The target is a MarR family transcriptional regulator.

Target sequence: MSTTGATGRPSGSTAEQQTGRAPDERPVGYWLKLVDRLIDQSFDDVFHRTGLTRRHWQVLNMIRDGVGDATTVDSVLSPFTAVGGSGPAGQAAGVSAEIADLQARGWVTQVGARWEVTVAGQHAYHDLLDAVSVSREQLAEGISREQYEQTIATLEQMARNLGWSPGR

Starting nanobody sequence: QLQLVESGGGLVQAGGSMRLSCAASGQTFFDAIGWHRQAPGKQRELVAKIEGGSTNYDDSVKGRFTISRDNTKNTVYLQMNSLKVEDTAVYYCAAKDGFFGIFSSYWGQGTQVTVSS

Modelled complex:
């Protein structure tokens, strides 16, 4: 069993109340905030030793998936940037610093007006993904595929009810 | 570690049928999993996917191709019927996992499908 990314027992568990089954009265907003922060913490643990940030990972993934235009990467990442907020300051910094660092590492290269991942970048991506996968499996423990899919569908519907629309 | 292994490709006559399989190991589920194809001289394109329990198909294959999933075997299938010469391509299994807020994409090595007239 891996201890990397493992913390103590989840703070939401109380042994005394589990056998008596008082209803859990914590609202959905509490759980959303808690899970999001714990995911961020696991991410930081994975990337701390490499000097990389979550933003580096996001940019590398998008370039690897064929999105080589930096303006498009900025646009896609702006609604879902976890740390640093969603304001113009995060977008104003853009991804040029992250791309420059990835290029300096030899992981991406420019082909015409677009960025592509190098062979060395693919190897680095694979190593980073292996580390991320450990935390991913820890989160997924005890969760069925059906539970996961229903959770995503519910969260998407909540976002739509609050005015979000897919896509652009 | 996640691995995707495709099987089932080969040569088939136009009008025929073929089933591709993609066995996934090292991970219990994905946010999306499906098939892409790349014909010679063309860009890789989505063929079919399962995302959030829903299926999506490229217009060129609707009604002819069916994607399905066997969760007990962690395997995704592409049933291809009424095959046409233009379906000739390398078919890739692909999965996406967005656990940390951006998708990580995984690709198999590809399997050749050749449809002869």
């Amino acid at each position: 069993m891996s201890t990397t990314g493992a913390t103590g027992r989840p703070s939401g568990s109380t042994a005394e109340q589990q056998t008596g089954r008082a209803p859990d009265e914590r609202p959905v907003g509490y759980w959303l905030k808690l899970v999001d922060r714990l995911i961020d913490q696991s991410f930081d643990d994975v990337f701390h030793r490499t000097g990389l940030t979550r933003r580096h990972w996001q940019v590398l993934n998008m370039i690897r998936d064929g999105v080589g235009d930096a303006t498009t990467v900025d646009s896609v990442l702006s609604p879902f940037t976890a740390v640093g907020g969603s304001g113009p300051a995060g977008q104003a910094a853009g991804v040029s610093a992250e791309i420059a660092d990835l290029q300096a590492r030899g992981w991406v290269t420019q082909v015409g007006a677009r960025w592509e991942v190098t062979v060395a970048g693919q190897h680095a991506y694979h190593d980073l993904l292996d580390a991320v996968s450990v935390s991913r499996e820890q989160l997924a423990e005890g969760i069925s595929r059906e539970q996961y899919e229903q959770t995503i569908a519910t969260l998407e519907q909540m976002a739509r009810n609050l005015g979000w629309s897919p896509g652009r | 570690q996640l691995q995707l292994v495709e099987s089932g490709g080969g040569l088939v006559q136009a009008g025929g049928s073929m089933r591709l399989s993609c066995a996934a190991s090292g991970q219990t589920f994905f946010d999306a999993i499906g098939w892409h194809r790349q014909a010679p001289g063309k860009q890789r394109e989505l063929v079919a996917k399962i995302e959030g329990g829903s299926t999506n198909y490229d217009d060129s294959v609707k009604g002819r191709f069916t994607i399905s999933r066997d969760n007990t075997k962690n395997t995704v299938y592409l049933q291809m019927n009424s095959l046409k010469v233009e379906d000739t391509a390398v078919y890739y299994c692909a999965a996406k996992d967005g656990f940390f807020g951006i998708f990580s994409s995984y690709w198999g090595q590809g399997t050749q499908v050749t449809v002869s007239s």

All structures and binding outcomes described here are computational predictions rather than experimental measurements.

The binder mutation Phe103→Asn, in CDR3, is predicted to be neutral relative to the starting design. The phenylalanine only grazes target Asn61 and Asp65, and the asparagine keeps a marginal contact with Asn61, so the ring appears to add little directly to the interface. The starting design remains the running best.

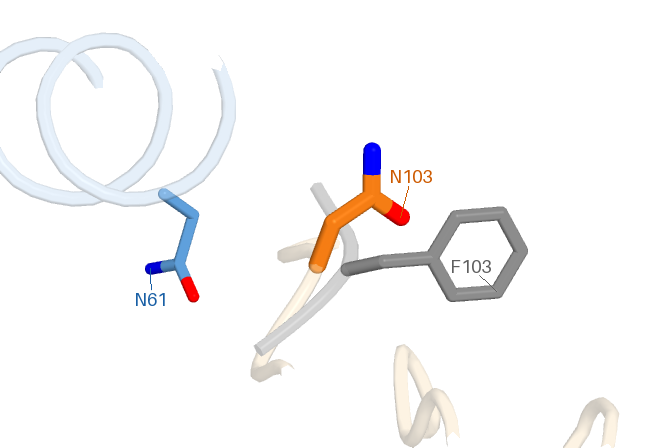
Phe103→Asn near target Asn61, with the old side chain in gray, the new one in orange and the target in blue. Dashes in these pictures mark polar contacts in a single prediction; the text follows the consensus of the predictions, so the two can differ.

Combining Phe99→Leu with Phe103→Ser gives an expected weaker binder, and neither mutation is kept. In the running best, Phe99 of CDR3 lies against target Ser135, Arg136 and Leu139, a helical surface that leucine may cover less fully. The variant cannot be placed reliably on the target, however, and either mutation could be responsible.

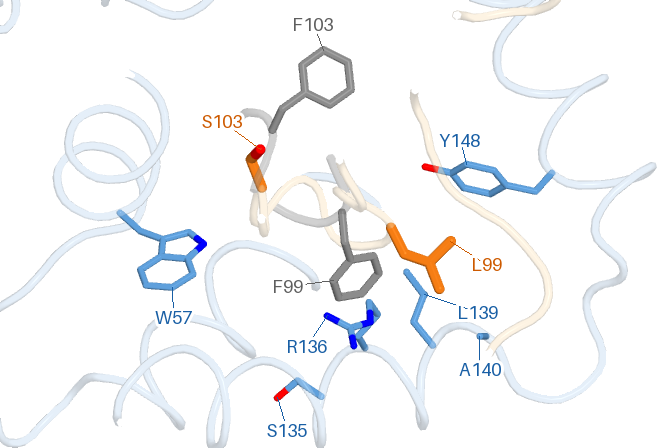
Phe99→Leu and Phe103→Ser, with target residues including Ser135, Arg136 and Leu139.

Gly53→Arg, in CDR2, is predicted to be beneficial. The glycine lies at the margin of the interface near target Glu149, but the arginine forms no persistent contact with that residue or any other on the target. Elsewhere, binder Gln1 gains a hydrogen bond to target Asp130, while binder Arg69 and Asn71 lose their packing and hydrogen bond, respectively, with target Arg145. These shifts do not clearly explain the gain. The variant becomes the running best.

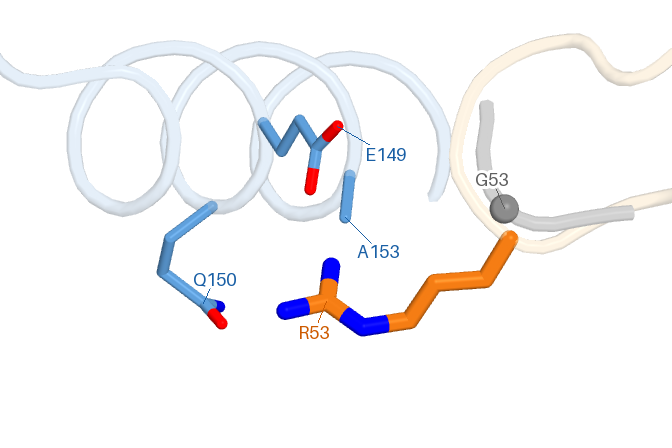
Gly53→Arg near target Glu149, Gln150 and Ala153, with the old binder superimposed on the new pose.

The CDR3 pair Asp97→Glu and Phe99→Trp is predicted to be deleterious and is dropped. Binder Asp97 forms a salt bridge with target Arg136, and binder Phe99 rests against the same arginine and target Leu139. Both replacements preserve the chemistry but add size, which may crowd this patch. With no dependable model of the complex, that remains an inference, and the two effects cannot be separated.

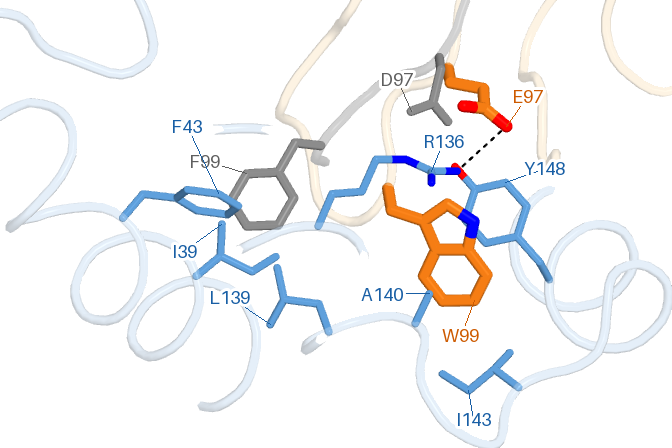
Asp97→Glu and Phe99→Trp, with target residues including Arg136, Leu139 and Tyr148.

With Thr28→Ile in CDR1, the nanobody is expected to be a weaker binder, so threonine stays. The backbone hydrogen bond from this position to target Arg145 disappears, and the isoleucine only brushes target Arg136 and Arg145. The neighbouring binder residue Phe29 also loses its backbone hydrogen bond and packing with Arg136. New backbone hydrogen bonds, from binder Gln27 to target Arg136 and binder Gly98 to target Tyr148, suggest that the loops settle differently without recovering what is lost.

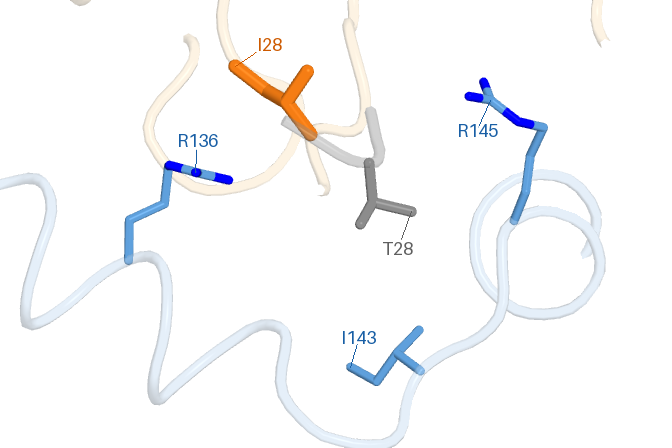
Thr28→Ile beside target Arg136, Ile143 and Arg145.

Tyr106→Pro is predicted to be strongly deleterious and is not retained. The tyrosine, at the end of CDR3, sits against target Leu129, whereas the proline variant has no well-defined binding mode. Proline removes the aromatic surface and restricts the backbone, and either change could unsettle the loop.

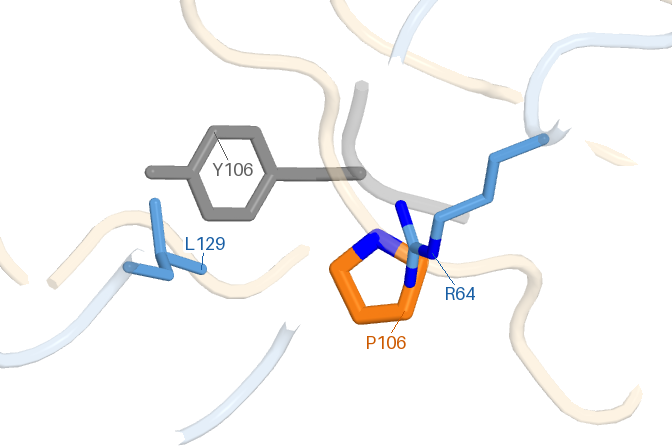
Tyr106→Pro near target Arg64 and Leu129, with the variant superimposed on the earlier design's pose.

Introducing Lys96→His and Ser105→His together yields what is expected to be a much weaker binder, and the running best is unchanged. Both original CDR3 residues engage target Asp65, the lysine by a salt bridge and the serine by a hydrogen bond. The serine's backbone also bonds to target Asn61, Arg64 and Tyr125. Histidine is mostly uncharged and much bulkier than serine, so it could disturb this polar network from either position, although the variant's own contacts are unresolved.

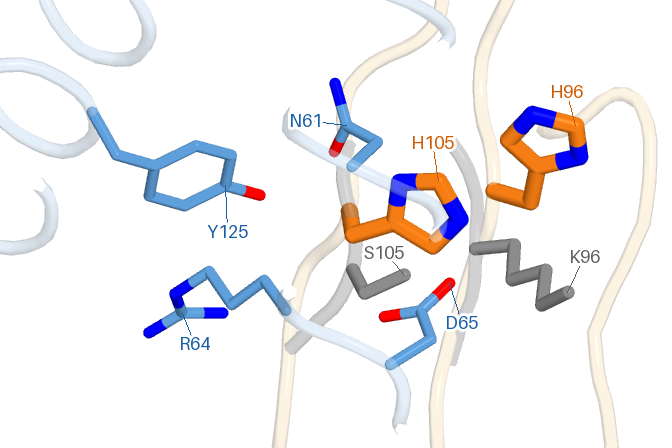
Lys96→His and Ser105→His, with target Asn61, Arg64, Asp65 and Tyr125.

For Phe29→Gly in CDR1, the predicted effect is deleterious, and phenylalanine is kept. Its ring lies among target Arg136, Ala140, Ile143, Arg145 and Tyr148. Glycine preserves the backbone hydrogen bond to Arg136 but gives up all of this packing, and the salt bridge from binder Lys96 to target Asp65 is also lost. The position probably needs some nonpolar side chain, whether to cover the target or to limit the loop's flexibility.

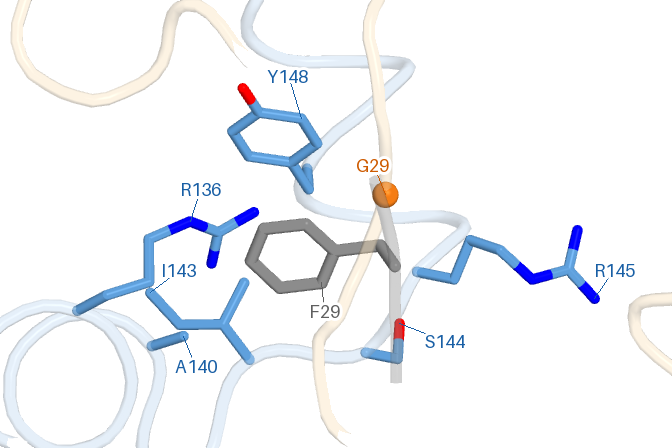
Phe29→Gly, with target residues including Arg136, Ala140, Ile143 and Tyr148.

On its own, Phe103→Ser is predicted to be strongly deleterious and is discarded. No reliable complex emerges, even though the phenylalanine makes only glancing contact with target Asn61. The contacts do not explain this result, and loss of the ring is an insufficient reason, since asparagine is tolerated in the starting design. Serine could also account for the earlier result with Phe99→Leu, leaving the effect of that leucine unknown.

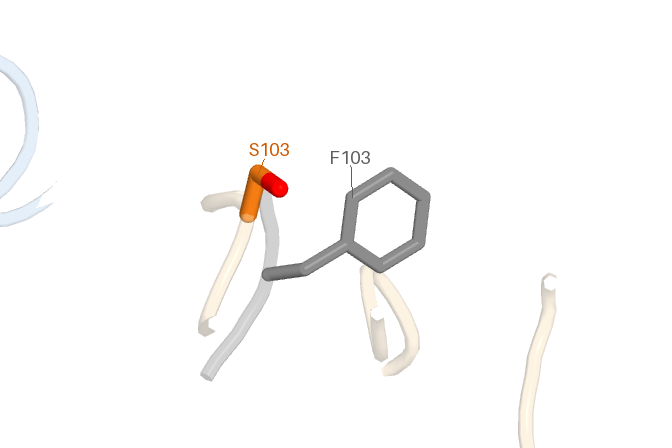
Phe103→Ser, with no target residue near enough to be shown.

The variant carrying Phe29→Val and Asp31→Leu is expected to be a weaker binder and is set aside. Both CDR1 positions contact target Tyr148 in the running best, and binder Asp31 also hydrogen-bonds to it. Valine offers less packing surface than phenylalanine, and a leucine side chain cannot form a hydrogen bond. The variant's placement is uncertain, and this pair alone does not show which change matters.

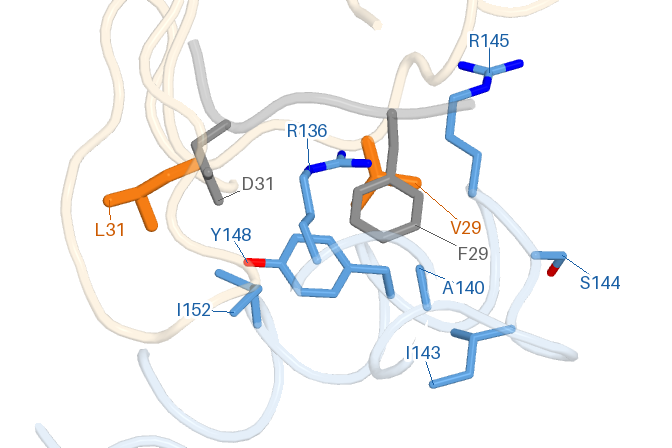
Phe29→Val and Asp31→Leu, with target residues including Ile143, Arg145 and Tyr148.

Together, Thr28→Glu and Ser105→Thr are predicted to be beneficial, and both join Arg53 in the running best. Binder Glu28 keeps the backbone hydrogen bond to target Arg145, and its negative charge may suit that basic neighbour, although no salt bridge appears. Binder Thr105 retains the backbone bond to target Arg64 and the hydrogen bond to target Asp65, and with its extra methyl group it now packs against Asp65 as well. Its backbone no longer bonds to target Asn61 or Tyr125. Elsewhere, binder Phe100 gains contact with target Ser42, while salt bridges from binder Arg69 to target Glu149 and binder Lys96 to target Asp65 are lost. The net gain cannot be assigned to either mutation alone.

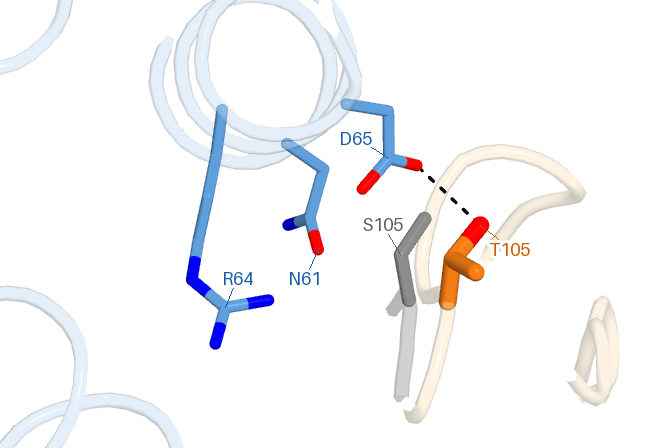
Ser105→Thr beside target Asn61, Arg64 and Asp65.

As a single mutation, Phe29→Val is predicted to be neutral, and the running best keeps phenylalanine. Valine maintains the backbone hydrogen bond to target Arg136 and the packing against target Tyr148, while giving up the ring's wider contacts. Set beside the glycine result, this suggests that a modest hydrophobic side chain reaching Tyr148 is enough. It also points to Asp31→Leu as the likelier liability in the earlier pair, although the backgrounds differ.

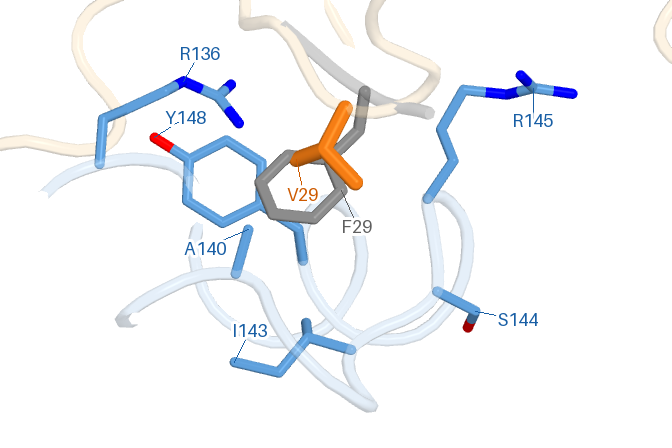
Phe29→Val, with target residues including Arg136, Ile143 and Tyr148.

Phe103→Leu leaves the expected binding strength about the same and is not adopted. Like the phenylalanine, leucine only skims target Asn61. This agrees with the asparagine variant in suggesting that the position does not require an aromatic ring.

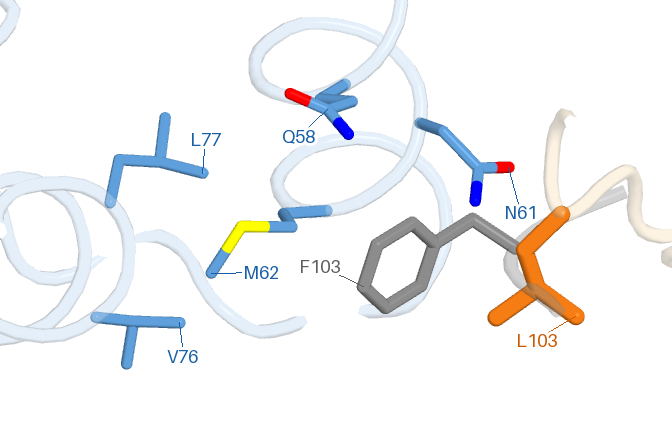
Phe103→Leu, with target Gln58, Asn61, Met62, Val76 and Leu77.

Pairing Phe103→Lys with Thr105→His is predicted to be strongly deleterious, and neither is carried forward. Binder Thr105 fits closely against target Asp65, where an imidazole ring may be too large, while lysine introduces a charge at a position with little target contact. The variant has no trustworthy bound arrangement. Both variants containing His105 fare very poorly, but each carries another mutation, so the histidine is only a suspect.

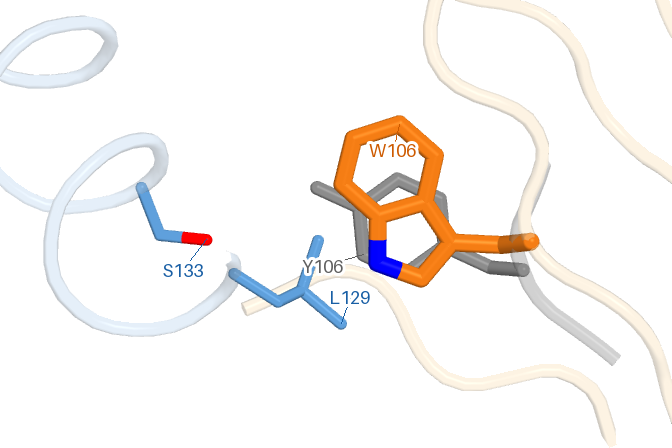
Tyr106→Trp beside target Leu129 and Ser133.

The mutation Tyr106→Trp, which precedes that pair in the series and is made on the same running best, is expected to give a weaker binder, so tyrosine stays. Both rings lie against target Leu129, and the contacts therefore offer no clear explanation. The larger indole may fit less well at the base of CDR3.

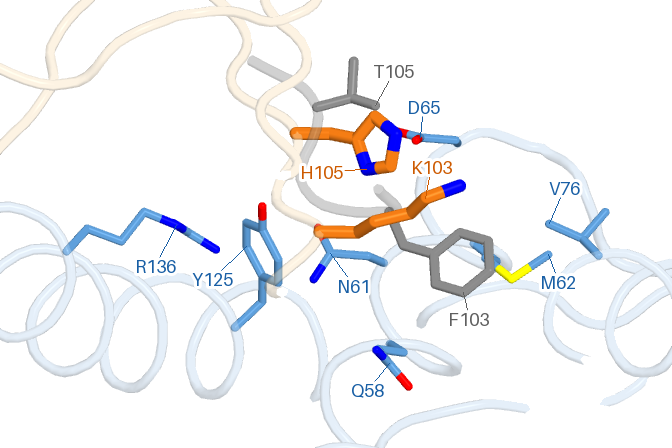
Phe103→Lys and Thr105→His, with target residues including Asn61, Asp65 and Tyr125.

Gln27→Glu, in CDR1, is expected to produce a much weaker binder and is rejected. The glutamine rests against target Arg136, so a negative charge might seem complementary, yet the variant cannot be positioned with confidence. The contacts do not account for the loss. One possibility is that Arg136, already paired with binder Asp97, offers too little to repay the cost of stripping water from another carboxylate.

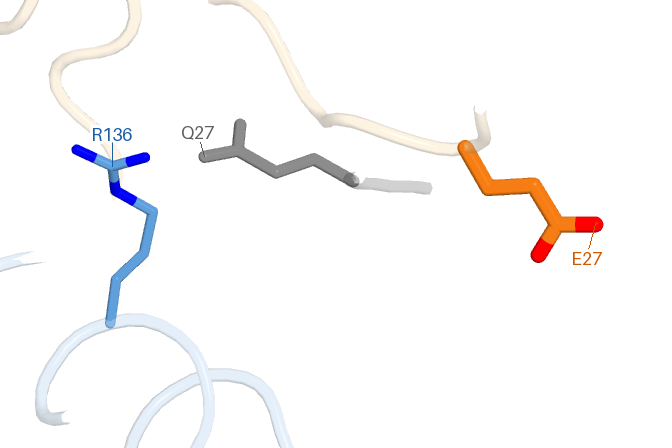
Gln27→Glu beside target Arg136.

The combination of Asp31→Tyr and Gly101→Glu is predicted to be strongly deleterious, leaving the running best as it is. Binder Tyr31 loses the aspartate's hydrogen bond and packing with target Tyr148 and finds no lasting replacement. In CDR3, Glu101 forms a salt bridge with target Arg54 but also comes close to the like charge of target Asp36. The lost CDR1 contact, this repulsion or reduced loop flexibility could each outweigh the new salt bridge.

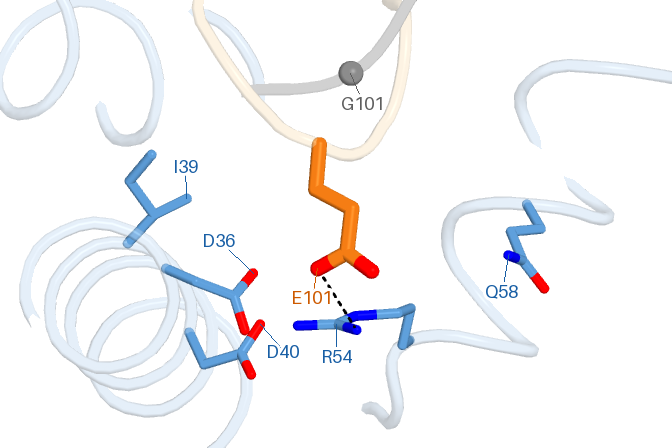
Gly101→Glu, with target residues including Asp36, Asp40 and Arg54.

Ser104→Val, in CDR3, is predicted to be strongly beneficial and enters the running best. The serine hydrogen-bonds to target Trp57, whereas valine packs against both Trp57 and target Leu129. A compact, branched hydrocarbon probably suits these largely nonpolar side chains better than a hydroxyl does, burying enough surface to more than offset the lost hydrogen bond.

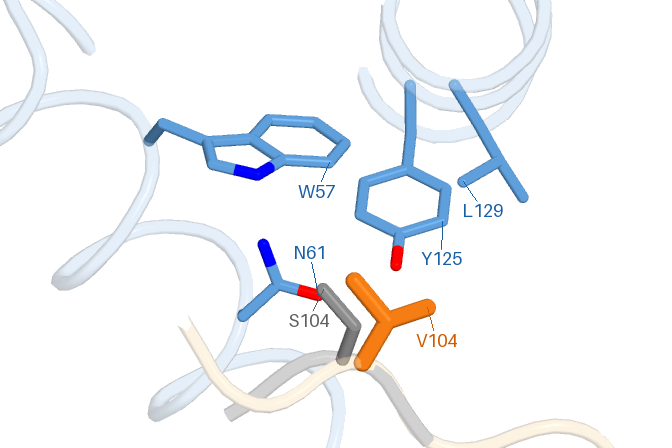
Ser104→Val, with target Trp57, Asn61, Tyr125 and Leu129.

The overall best design carries Thr28→Glu, Gly53→Arg, Ser104→Val and Ser105→Thr. It is expected to be a much stronger binder than the starting design, and its interface is modelled with confidence.

Final nanobody sequence: QLQLVESGGGLVQAGGSMRLSCAASGQEFFDAIGWHRQAPGKQRELVAKIEGRSTNYDDSVKGRFTISRDNTKNTVYLQMNSLKVEDTAVYYCAAKDGFFGIFVTYWGQGTQVTVSS

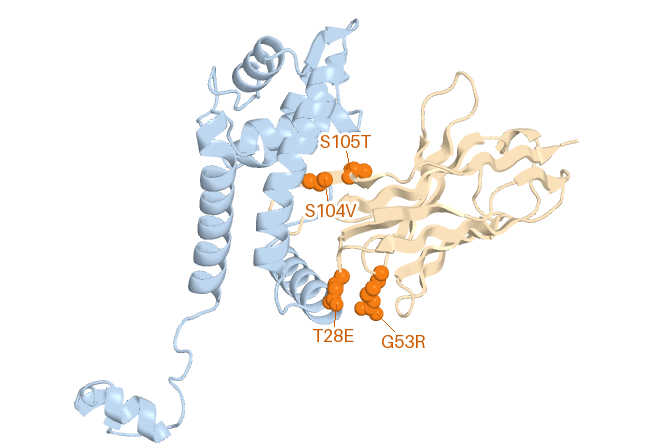
The final complex, with the target in pale blue, the binder in pale orange and the side chains that differ from the start as orange spheres.

The predictions favor a binder whose CDR3 lays hydrophobic side chains on the target's helices. The clearest single gain comes from valine at binder position 104, against target Trp57 and Leu129. Binder Phe99, Phe100 and Ile102 extend this packing across a surface that includes target Ile39, Phe43 and Leu139, and tyrosine is preferred at binder position 106. Short polar side chains border the packed area, with binder Asp97 paired to target Arg136 and binder Thr105 bonded to target Arg64 and Asp65. In CDR1, the favored pattern is a backbone bond from position 28 to target Arg145, with phenylalanine or valine at 29 and aspartate at 31 against target Tyr148. Arginine is also favored at binder position 53, without an evident contact to explain it.

On the same predictions, the binder should avoid glutamate at 27, isoleucine at 28, glycine at 29, proline or tryptophan at 106, and serine at 103, although asparagine and leucine are tolerated there. Larger residues at 97 and 99, histidine at 96 or 105, lysine at 103, glutamate at 101 and replacements for Asp31 are disfavored less certainly, because each appears only alongside another mutation.